User: The target is a YceD family protein from unclassified Limnohabitans: MQTPKNLHNLDIKAFAKAQTHLTGDTPVAAFERLAADCSGELTGHVSWVAQGAIDPEQRGKEDVWLHLEAKATVPLTCQRCLHPVPVALLIEQDFRFVADEATALAQDDASDEDLLVLEDSFDLMALIEDELLMGLPLVPMHEACLSERAPTSEEEEAILAEVKPNPFAVLASLKTGRH
The starting nanobody, numbered sequentially like the target: EVQLVESGGGLVQAGDSLRLSCTASGRTSDIRATAWFRQAPGKEREFVSVIMWRSGLTDYADSVRGRFSISADSAKNTVYLQMNSLKPEDTAVYYCAVVPKSRKYITLDAKNAYHWGQGTQVTVSS

Modelled complex:
């Protein structure tokens, strides 16, 4: 179970019945909606674990369950200084699959786990992305932006690396035409 | 409520190792994750490492990956940070923090951790 196509089109019932355990390490850039919320260069990866089970809490119903863990650090735009701020995300969630949306709505408030509607084809990568998006802070900010403190040598090098190969280099060339 | 006690800091030479401990007491059954952060003079508090209590899932900041190792002893309610190949750049106050089970989504940002220890100083001389 290591083909990328199968991760977008899983038989979640079979996955759960087999008690399948998958792990992955997927580039952040492969998650298009998550990547669209990021700023700066996307070099990080999402590490994730997916574990299927049937009725793991012995509730007496043979429901399909999925345990999901994911971790990533993503660069977001600081809402104070507008420069990138690394944000670490950590997701640990249990999902129980139900027959229809009405059941999911009826049981949502009573369940610690999240409820999903059982379908013939399940997109695990989309679920991982949905959960990461739900984990994003509403107002990402540095604790103290560089304009409020002296940068370290590492921070200064990282800032210069991100700036030099951008359109402002063209503007700097026009100004350096004053030499 | 949860109380955290860090220990194991000290003064060492570059290349040395240290092991930090974070022992939790009180409502320890309400812990989802334990993380280490550090704050060097003139810098913001930054994420170092995290462990999830249920799964044992770990993560590390890039600056320490491969050198630091986090582990947990659930019988002692204690999380350890083994720090190998220490560099002067690792000099900081190290804080442990716990993330309660009530948090559905976790951002490992210094603004979002709920319970902090008082910190332990690590100084690495060259």
């Amino acid at each position: 179970m290591q083909t990328p196509k199968n991760l977008h089109n899983l038989d979640i019932k079979a996955f759960a019945k087999a008690q399948t355990h998958l792990t992955g390490d997927t580039p952040v850039a492969a998650f298009e909606r998550l990547a669209a919320d990021c700023s700066g260069e996307l070099t990080g990866h999402v590490s994730w674990v997916a574990q299927g089970a049937i009725d793991p809490e012995q509730r007496g119903k043979e429901d399909v369950w999925l345990h999901l863990e994911a971790k990533a650090t993503v660069p977001l735009t600081c809402q104070r200084c507008l420069h990138p701020v690394p944000v670490a995300l950590l997701i640990e969630q249990d999902f129980r699959f139900v027959a229809d949306e009405a059941t999911a709505l009826a049981q949502d408030d009573a369940s610690d786990e999240d409820l999903l509607v059982l379908e013939d084809s399940f997109d695990l990568m989309a679920l991982i992305e949905d959960e990461l998006l739900m984990g994003l802070p509403l107002v990402p900010m540095h604790e103290a932006c560089l304009s409020e403190r002296a940068p370290t040598s590492e921070e200064e090098e990282a800032i210069l690396a991100e700036v030099k190969p951008n359109p402002f280099a063209v503007l700097a060339s026009l100004k350096t035409g004053r030499h | 409520e949860v109380q955290l006690v860090e220990s194991g800091g000290g003064l060492v030479q570059a290349g040395d190792s240290l092991r930090l401990s974070c022992t939790a007491s009180g409502r320890t059954s309400d812990i989802r994750a334990t993380a280490w952060f550090r704050q060097a003079p003139g810098k913001e508090r930054e994420f170092v490492s995290v462990i999830m209590w249920r799964s044992g899932l770990t993560d590390y900041a890039d600056s320490v990956r491969g050198r630091f190792s986090i582990s947990a002893d659930s019988a002692k309610n204690t999380v350890y940070l083994q720090m190998n190949s220490l560099k002067p750049e690792d000099t900081a106050v190290y804080y442990c923090a716990v993330v309660p089970k009530s948090r559905k989504y976790i951002t490992l940002d210094a603004k979002n951790a709920y319970h902090w220890g008082q910190g332990t100083q690590v100084t690495v001389s060259s």

Advisor: All structures and binding effects here are model predictions, not measurements.

User: What does V50P do?

Advisor: It underperforms the starting design in silico. Val50, in the binder's CDR2, rests against the target's Leu90. Proline loses that contact and only grazes the target's Lys71, and the pose moves, suggesting that this rigid residue fits poorly here.

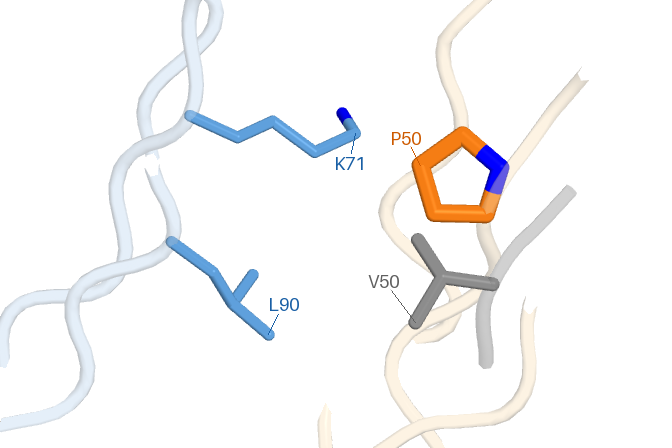
V50P near Lys71 and Leu90, with the old side chain gray, the new one orange and target residues blue. In every panel, a dashed line is a polar contact in that particular model; the text goes by what most predictions agree on, which may be fewer bonds.

User: What about R54Y+L108T+K111Q?

Advisor: This mutant is expected to be a weaker binder than the start. In CDR2, Tyr54 trades arginine's salt bridges with the target's Glu92 and Asp94 for packing against His67 and Glu69. In CDR3, Thr108 loses leucine's packing and backbone hydrogen bond with the target's Ala88, while position 111 had little contact to lose. No single swap can be blamed.

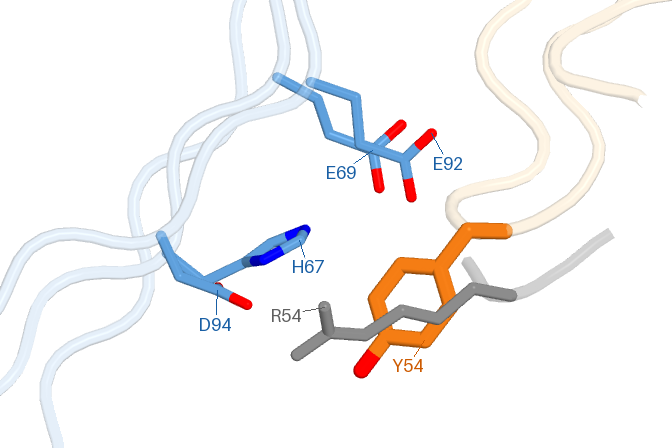
R54Y with the target's His67, Glu69, Glu92 and Asp94.

User: And R32Q?

Advisor: It outperforms the start in silico and becomes the best design so far. Arg32, in CDR1, hydrogen-bonds to the backbone of the target's Glu92, whereas glutamine both hydrogen-bonds to that residue and packs against it. The pose also adjusts, bringing the binder's Phe47 and Val50 against the target's Lys71, so the gain may be partly indirect.

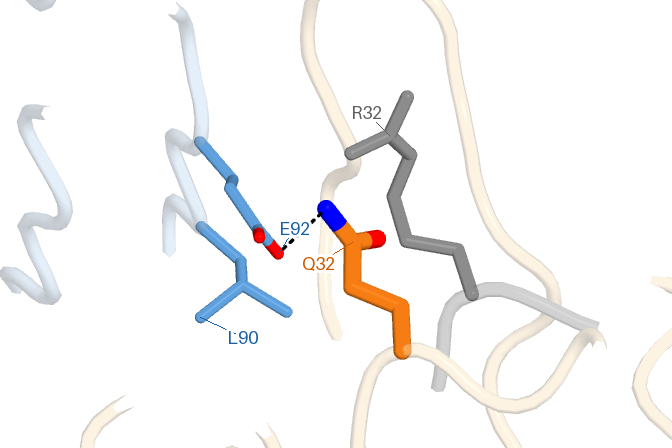
R32Q beside the target's Leu90 and Glu92.

User: How does R54S+T58L+R103L fare on that design?

Advisor: It is expected to bind more weakly. In this pose, the binder's Arg54 hydrogen-bonds to the target's His67 and forms a salt bridge with Asp94. Serine replaces both with a hydrogen bond to the target's Glu69. The binder's Thr58 and Arg103 made only glancing contacts, so position 54 is the likeliest cause, though it is not isolated here.

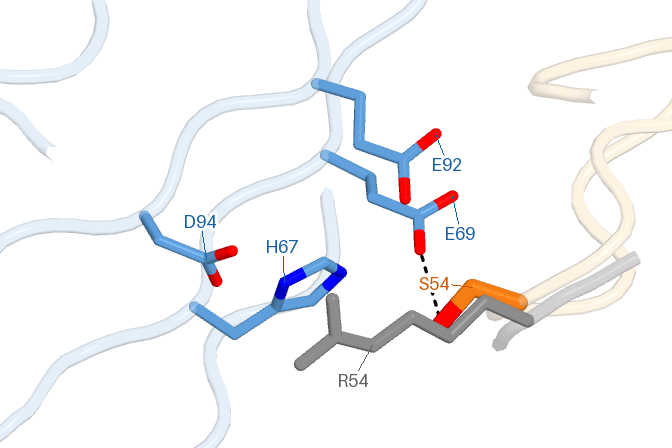
R54S among the target's His67, Glu69, Glu92 and Asp94.

User: What happens with Q32R+M52R+T107I?

Advisor: The mutant underperforms badly in silico, with no reliable pose. It undoes the glutamine swap, enlarges the lightly touching Thr107 in CDR3, and puts a charge in place of CDR2's Met52, which lay across the target's Glu69, Leu90 and Glu92. The effects cannot be separated.

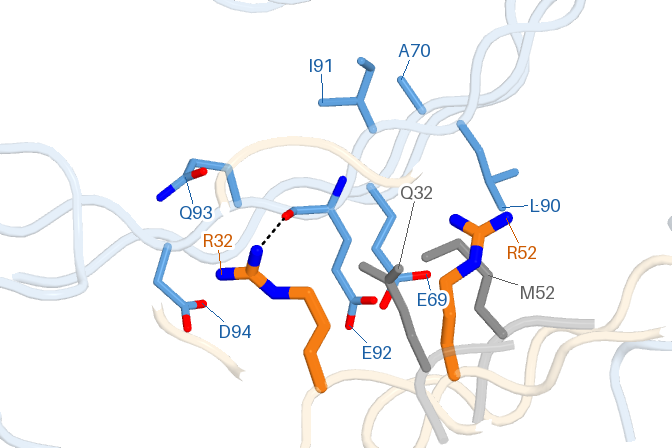
M52R and Q32R near the target's Glu69, Leu90 and Glu92.

User: And R54Y alone?

Advisor: It underperforms the best design so far in silico. Tyrosine still packs against the target's His67, but loses the hydrogen bond to it and the salt bridge with Asp94. A neutral ring seems a poor substitute for a positive charge on this acidic patch.

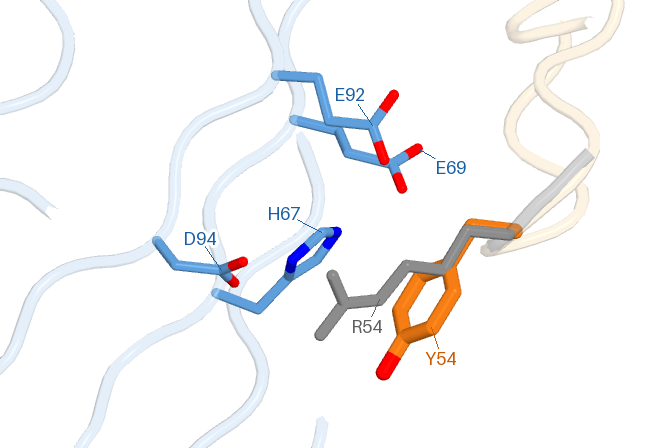
R54Y alongside the target's His67, Glu69, Glu92 and Asp94.

User: What does M52L do?

Advisor: A weaker binder is expected. Of methionine's three target partners, leucine keeps Leu90 but loses Glu69 and Glu92. It is similarly hydrophobic, but shorter and branched, so reach and flexibility probably matter.

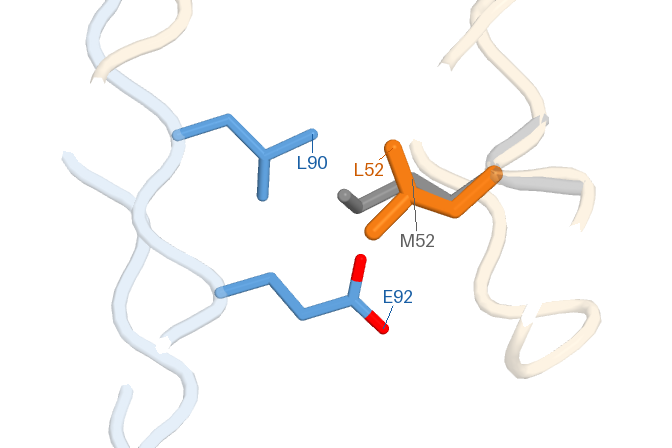
M52L near the target's Leu90 and Glu92, with the old binder laid onto the new pose.

User: How about Q32K+D59E+L108I?

Advisor: Together they underperform in silico. Lys32 stays against the target's Glu92 but lacks glutamine's hydrogen bond. In CDR2, Glu59 touches the target's Lys71 without aspartate's salt bridge. Ile108 keeps the target's Ala88 and Leu90 but loses Lys71. Any of these losses could contribute.

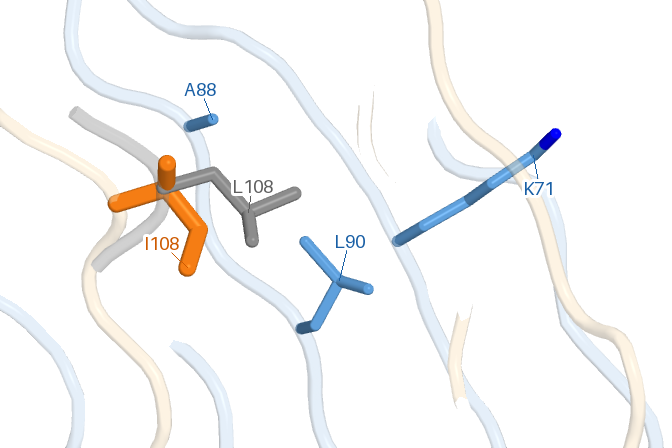
L108I with the target's Lys71, Ala88 and Leu90.

User: And M52Y?

Advisor: It is expected to be a much weaker binder, and no dependable pose emerges. A bulky, rigid ring may not fit where the binder's flexible methionine lies among the target's Glu69, Leu90 and Glu92.

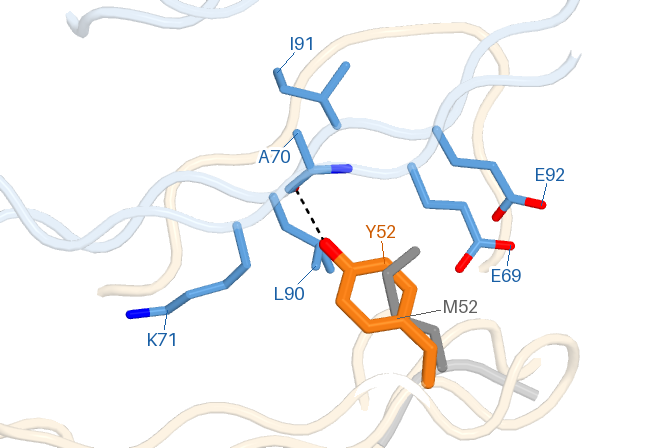
M52Y near the target's Glu69, Leu90 and Glu92.

User: What about R54S alone?

Advisor: It underperforms in silico. Serine again hydrogen-bonds to the target's Glu69, which apparently does not make up for losing His67 and Asp94. Both small and aromatic replacements fall short, pointing to the value of arginine's reach and charge.

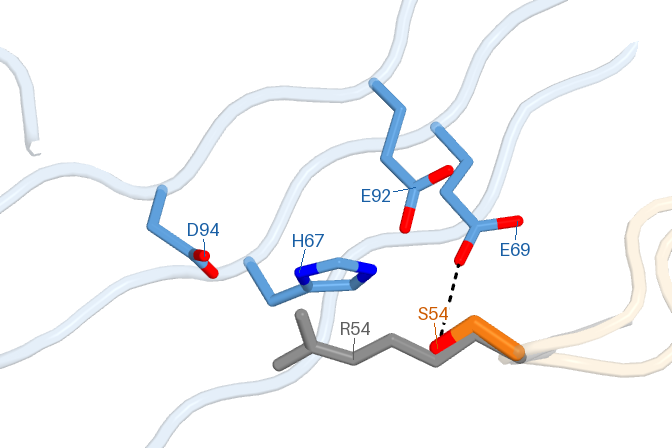
R54S with the target's His67, Glu69, Glu92 and Asp94.

User: What does L57Q do?

Advisor: Far weaker binding is expected, and the binder cannot be placed reliably. Leu57, in CDR2, covers the target's Ser47, Trp48, Val49 and Glu69. A polar amide probably suits this partly hydrophobic strand surface less well.

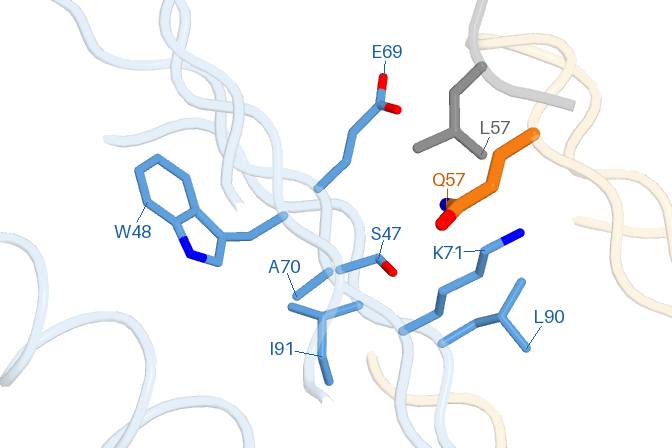
L57Q near the target's Ser47, Trp48 and Glu69.

User: And T107I alone?

Advisor: It outperforms the R32Q design in silico and becomes the best design so far. The binder's threonine only skimmed the target, whereas isoleucine packs against the target's Val87 and Pro137. A larger, nonpolar side chain plausibly fills this hydrophobic spot better. That also suggests Q32R+M52R+T107I suffered from one or both of its arginines.

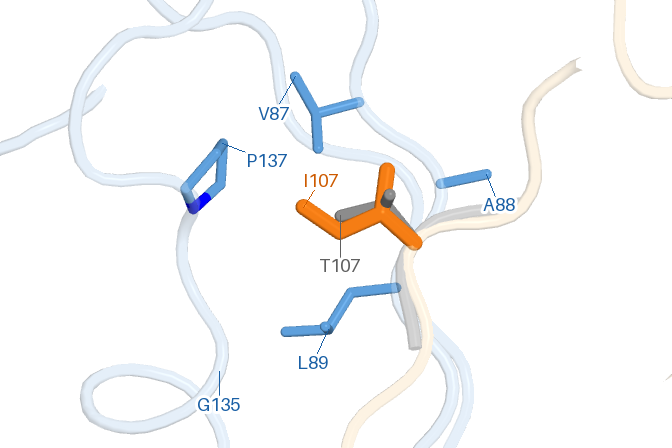
T107I among the target's Val87, Leu89 and Pro137.

User: How does L57N+Y105H+L108V compare?

Advisor: It underperforms severely in silico, yielding no trustworthy pose. Both binder leucines give up nonpolar bulk. So does CDR3's Tyr105, which packed against the target's Ile91, Glu131, Met134 and Gly135 and hydrogen-bonded to Gln93 and Glu131. With three contact sites changed at once, their shares are unknown.

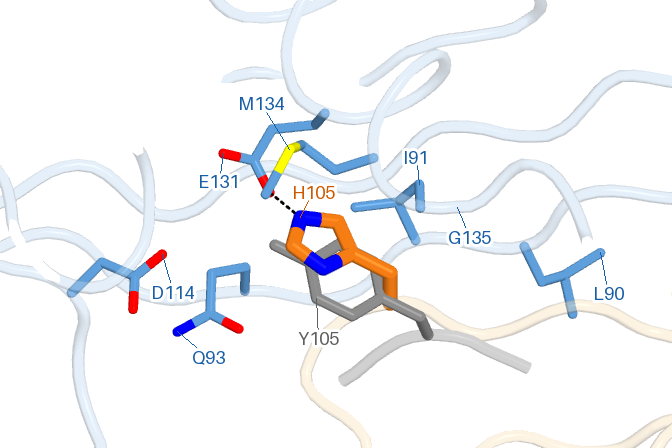
Y105H near the target's Ile91, Gln93, Glu131 and Met134.

User: What about L108P?

Advisor: It is expected to be a much weaker binder than the best design so far. The binder's Leu108 packs against the target's Lys71, Ala88 and Leu90, with a backbone hydrogen bond to Ala88. Proline has no backbone NH to donate, and in the shifted pose it merely brushes Leu90. In this mutant, nothing seems to offset those losses.

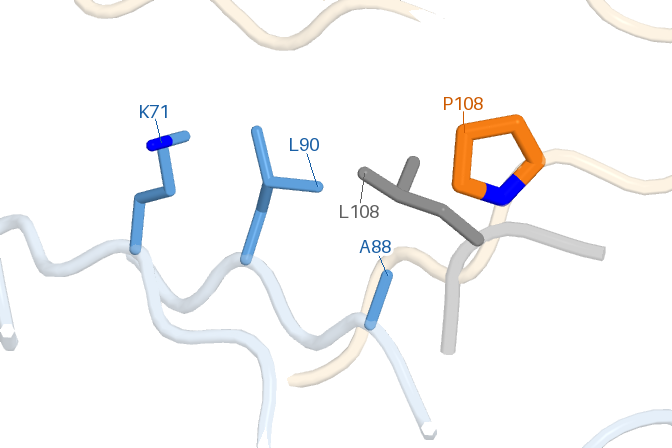
L108P beside the target's Lys71, Ala88 and Leu90.

User: And K104Q?

Advisor: It underperforms by a wide margin in silico. Lys104, in CDR3, forms a salt bridge with the target's Asp114, hydrogen-bonds to the backbones of Asp112 and Glu92, and packs against Gln93. Glutamine keeps none of this as the pose shifts, so the positive charge probably helps anchor the loop.

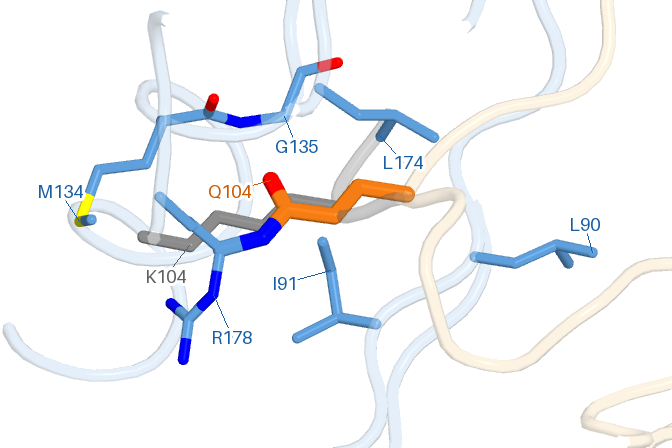
K104Q near the target's Leu90, Ile91 and Met134, with the old binder laid onto the new pose.

User: What happens with D59E+L108P+D109T?

Advisor: This mutant is expected to be a stronger binder and becomes the best design so far. The longer Glu59 leaves the target's Ser47, keeps the salt bridge with Lys71 and adds hydrogen bonds to Thr73. In a shifted pose, Pro108 packs against the target's Ala88 and Leu90, still without the backbone bond. Thr109 grazes the target's Glu143, where aspartate had no lasting contact.

Proline alone did much worse, and D59E appeared earlier in a losing mutant, so the gain belongs to the combination. The contacts do not fully explain it.

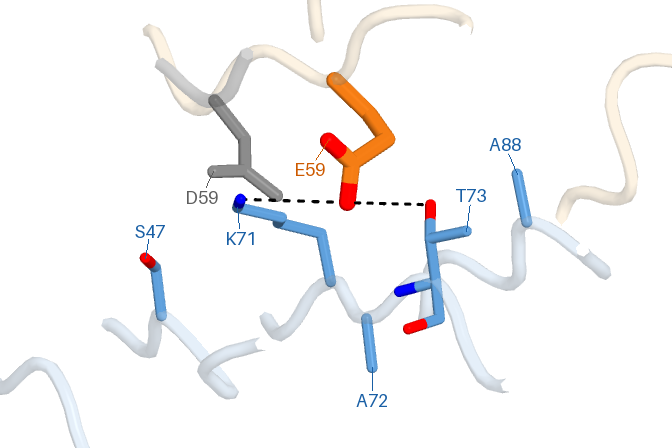
D59E with the target's Ser47, Lys71 and Thr73.

User: Which design is best overall, and what does this target want?

Advisor: The best carries R32Q+D59E+T107I+L108P+D109T. It has a confidently modelled interface and far outperforms the start in silico: EVQLVESGGGLVQAGDSLRLSCTASGRTSDIQATAWFRQAPGKEREFVSVIMWRSGLTEYADSVRGRFSISADSAKNTVYLQMNSLKPEDTAVYYCAVVPKSRKYIIPTAKNAYHWGQGTQVTVSS

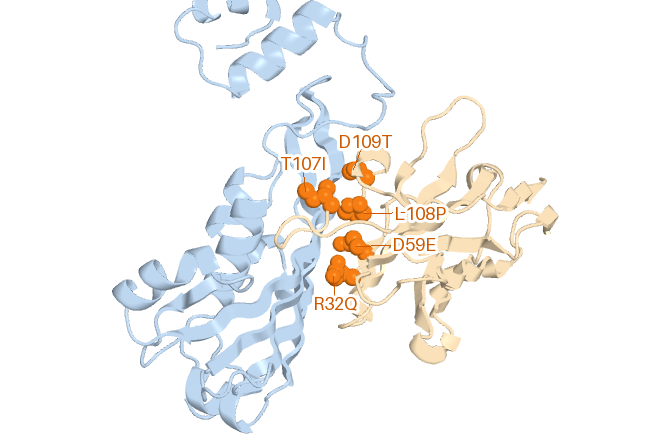
The final complex, with the target pale blue, the binder pale orange and side chains that differ from the start as orange spheres.

The predictions favor a binder whose CDR3 runs along the target's strand from Ala88 to Glu92, with the binder's Lys104 and Ile106 pairing backbone to backbone. Position 104 suits a positive charge, facing the target's Asp114 and Glu131. The binder's Tyr105 lies against the target's Ile91 and Gly135 and hydrogen-bonds to Glu131, though it was never changed alone. Position 107 prefers a hydrophobic isoleucine, which ends up against the target's Leu89.

In CDR2, they favor valine at 50 and flexible methionine at 52 over the target's Leu90, nonpolar leucine at 57 over Val49, and arginine at 54 by His67. An acidic residue at 59 complements the target's Lys71. Glutamine at binder position 32 helped, although neither its hydrogen bond nor Arg54's salt bridge persists in the final pose.

They disfavor proline at binder position 50, branched or aromatic residues at 52, a polar residue at 57 and loss of the charge at 54 or 104. Proline at 108 is best avoided on its own, as it is favored only alongside Glu59 and Thr109.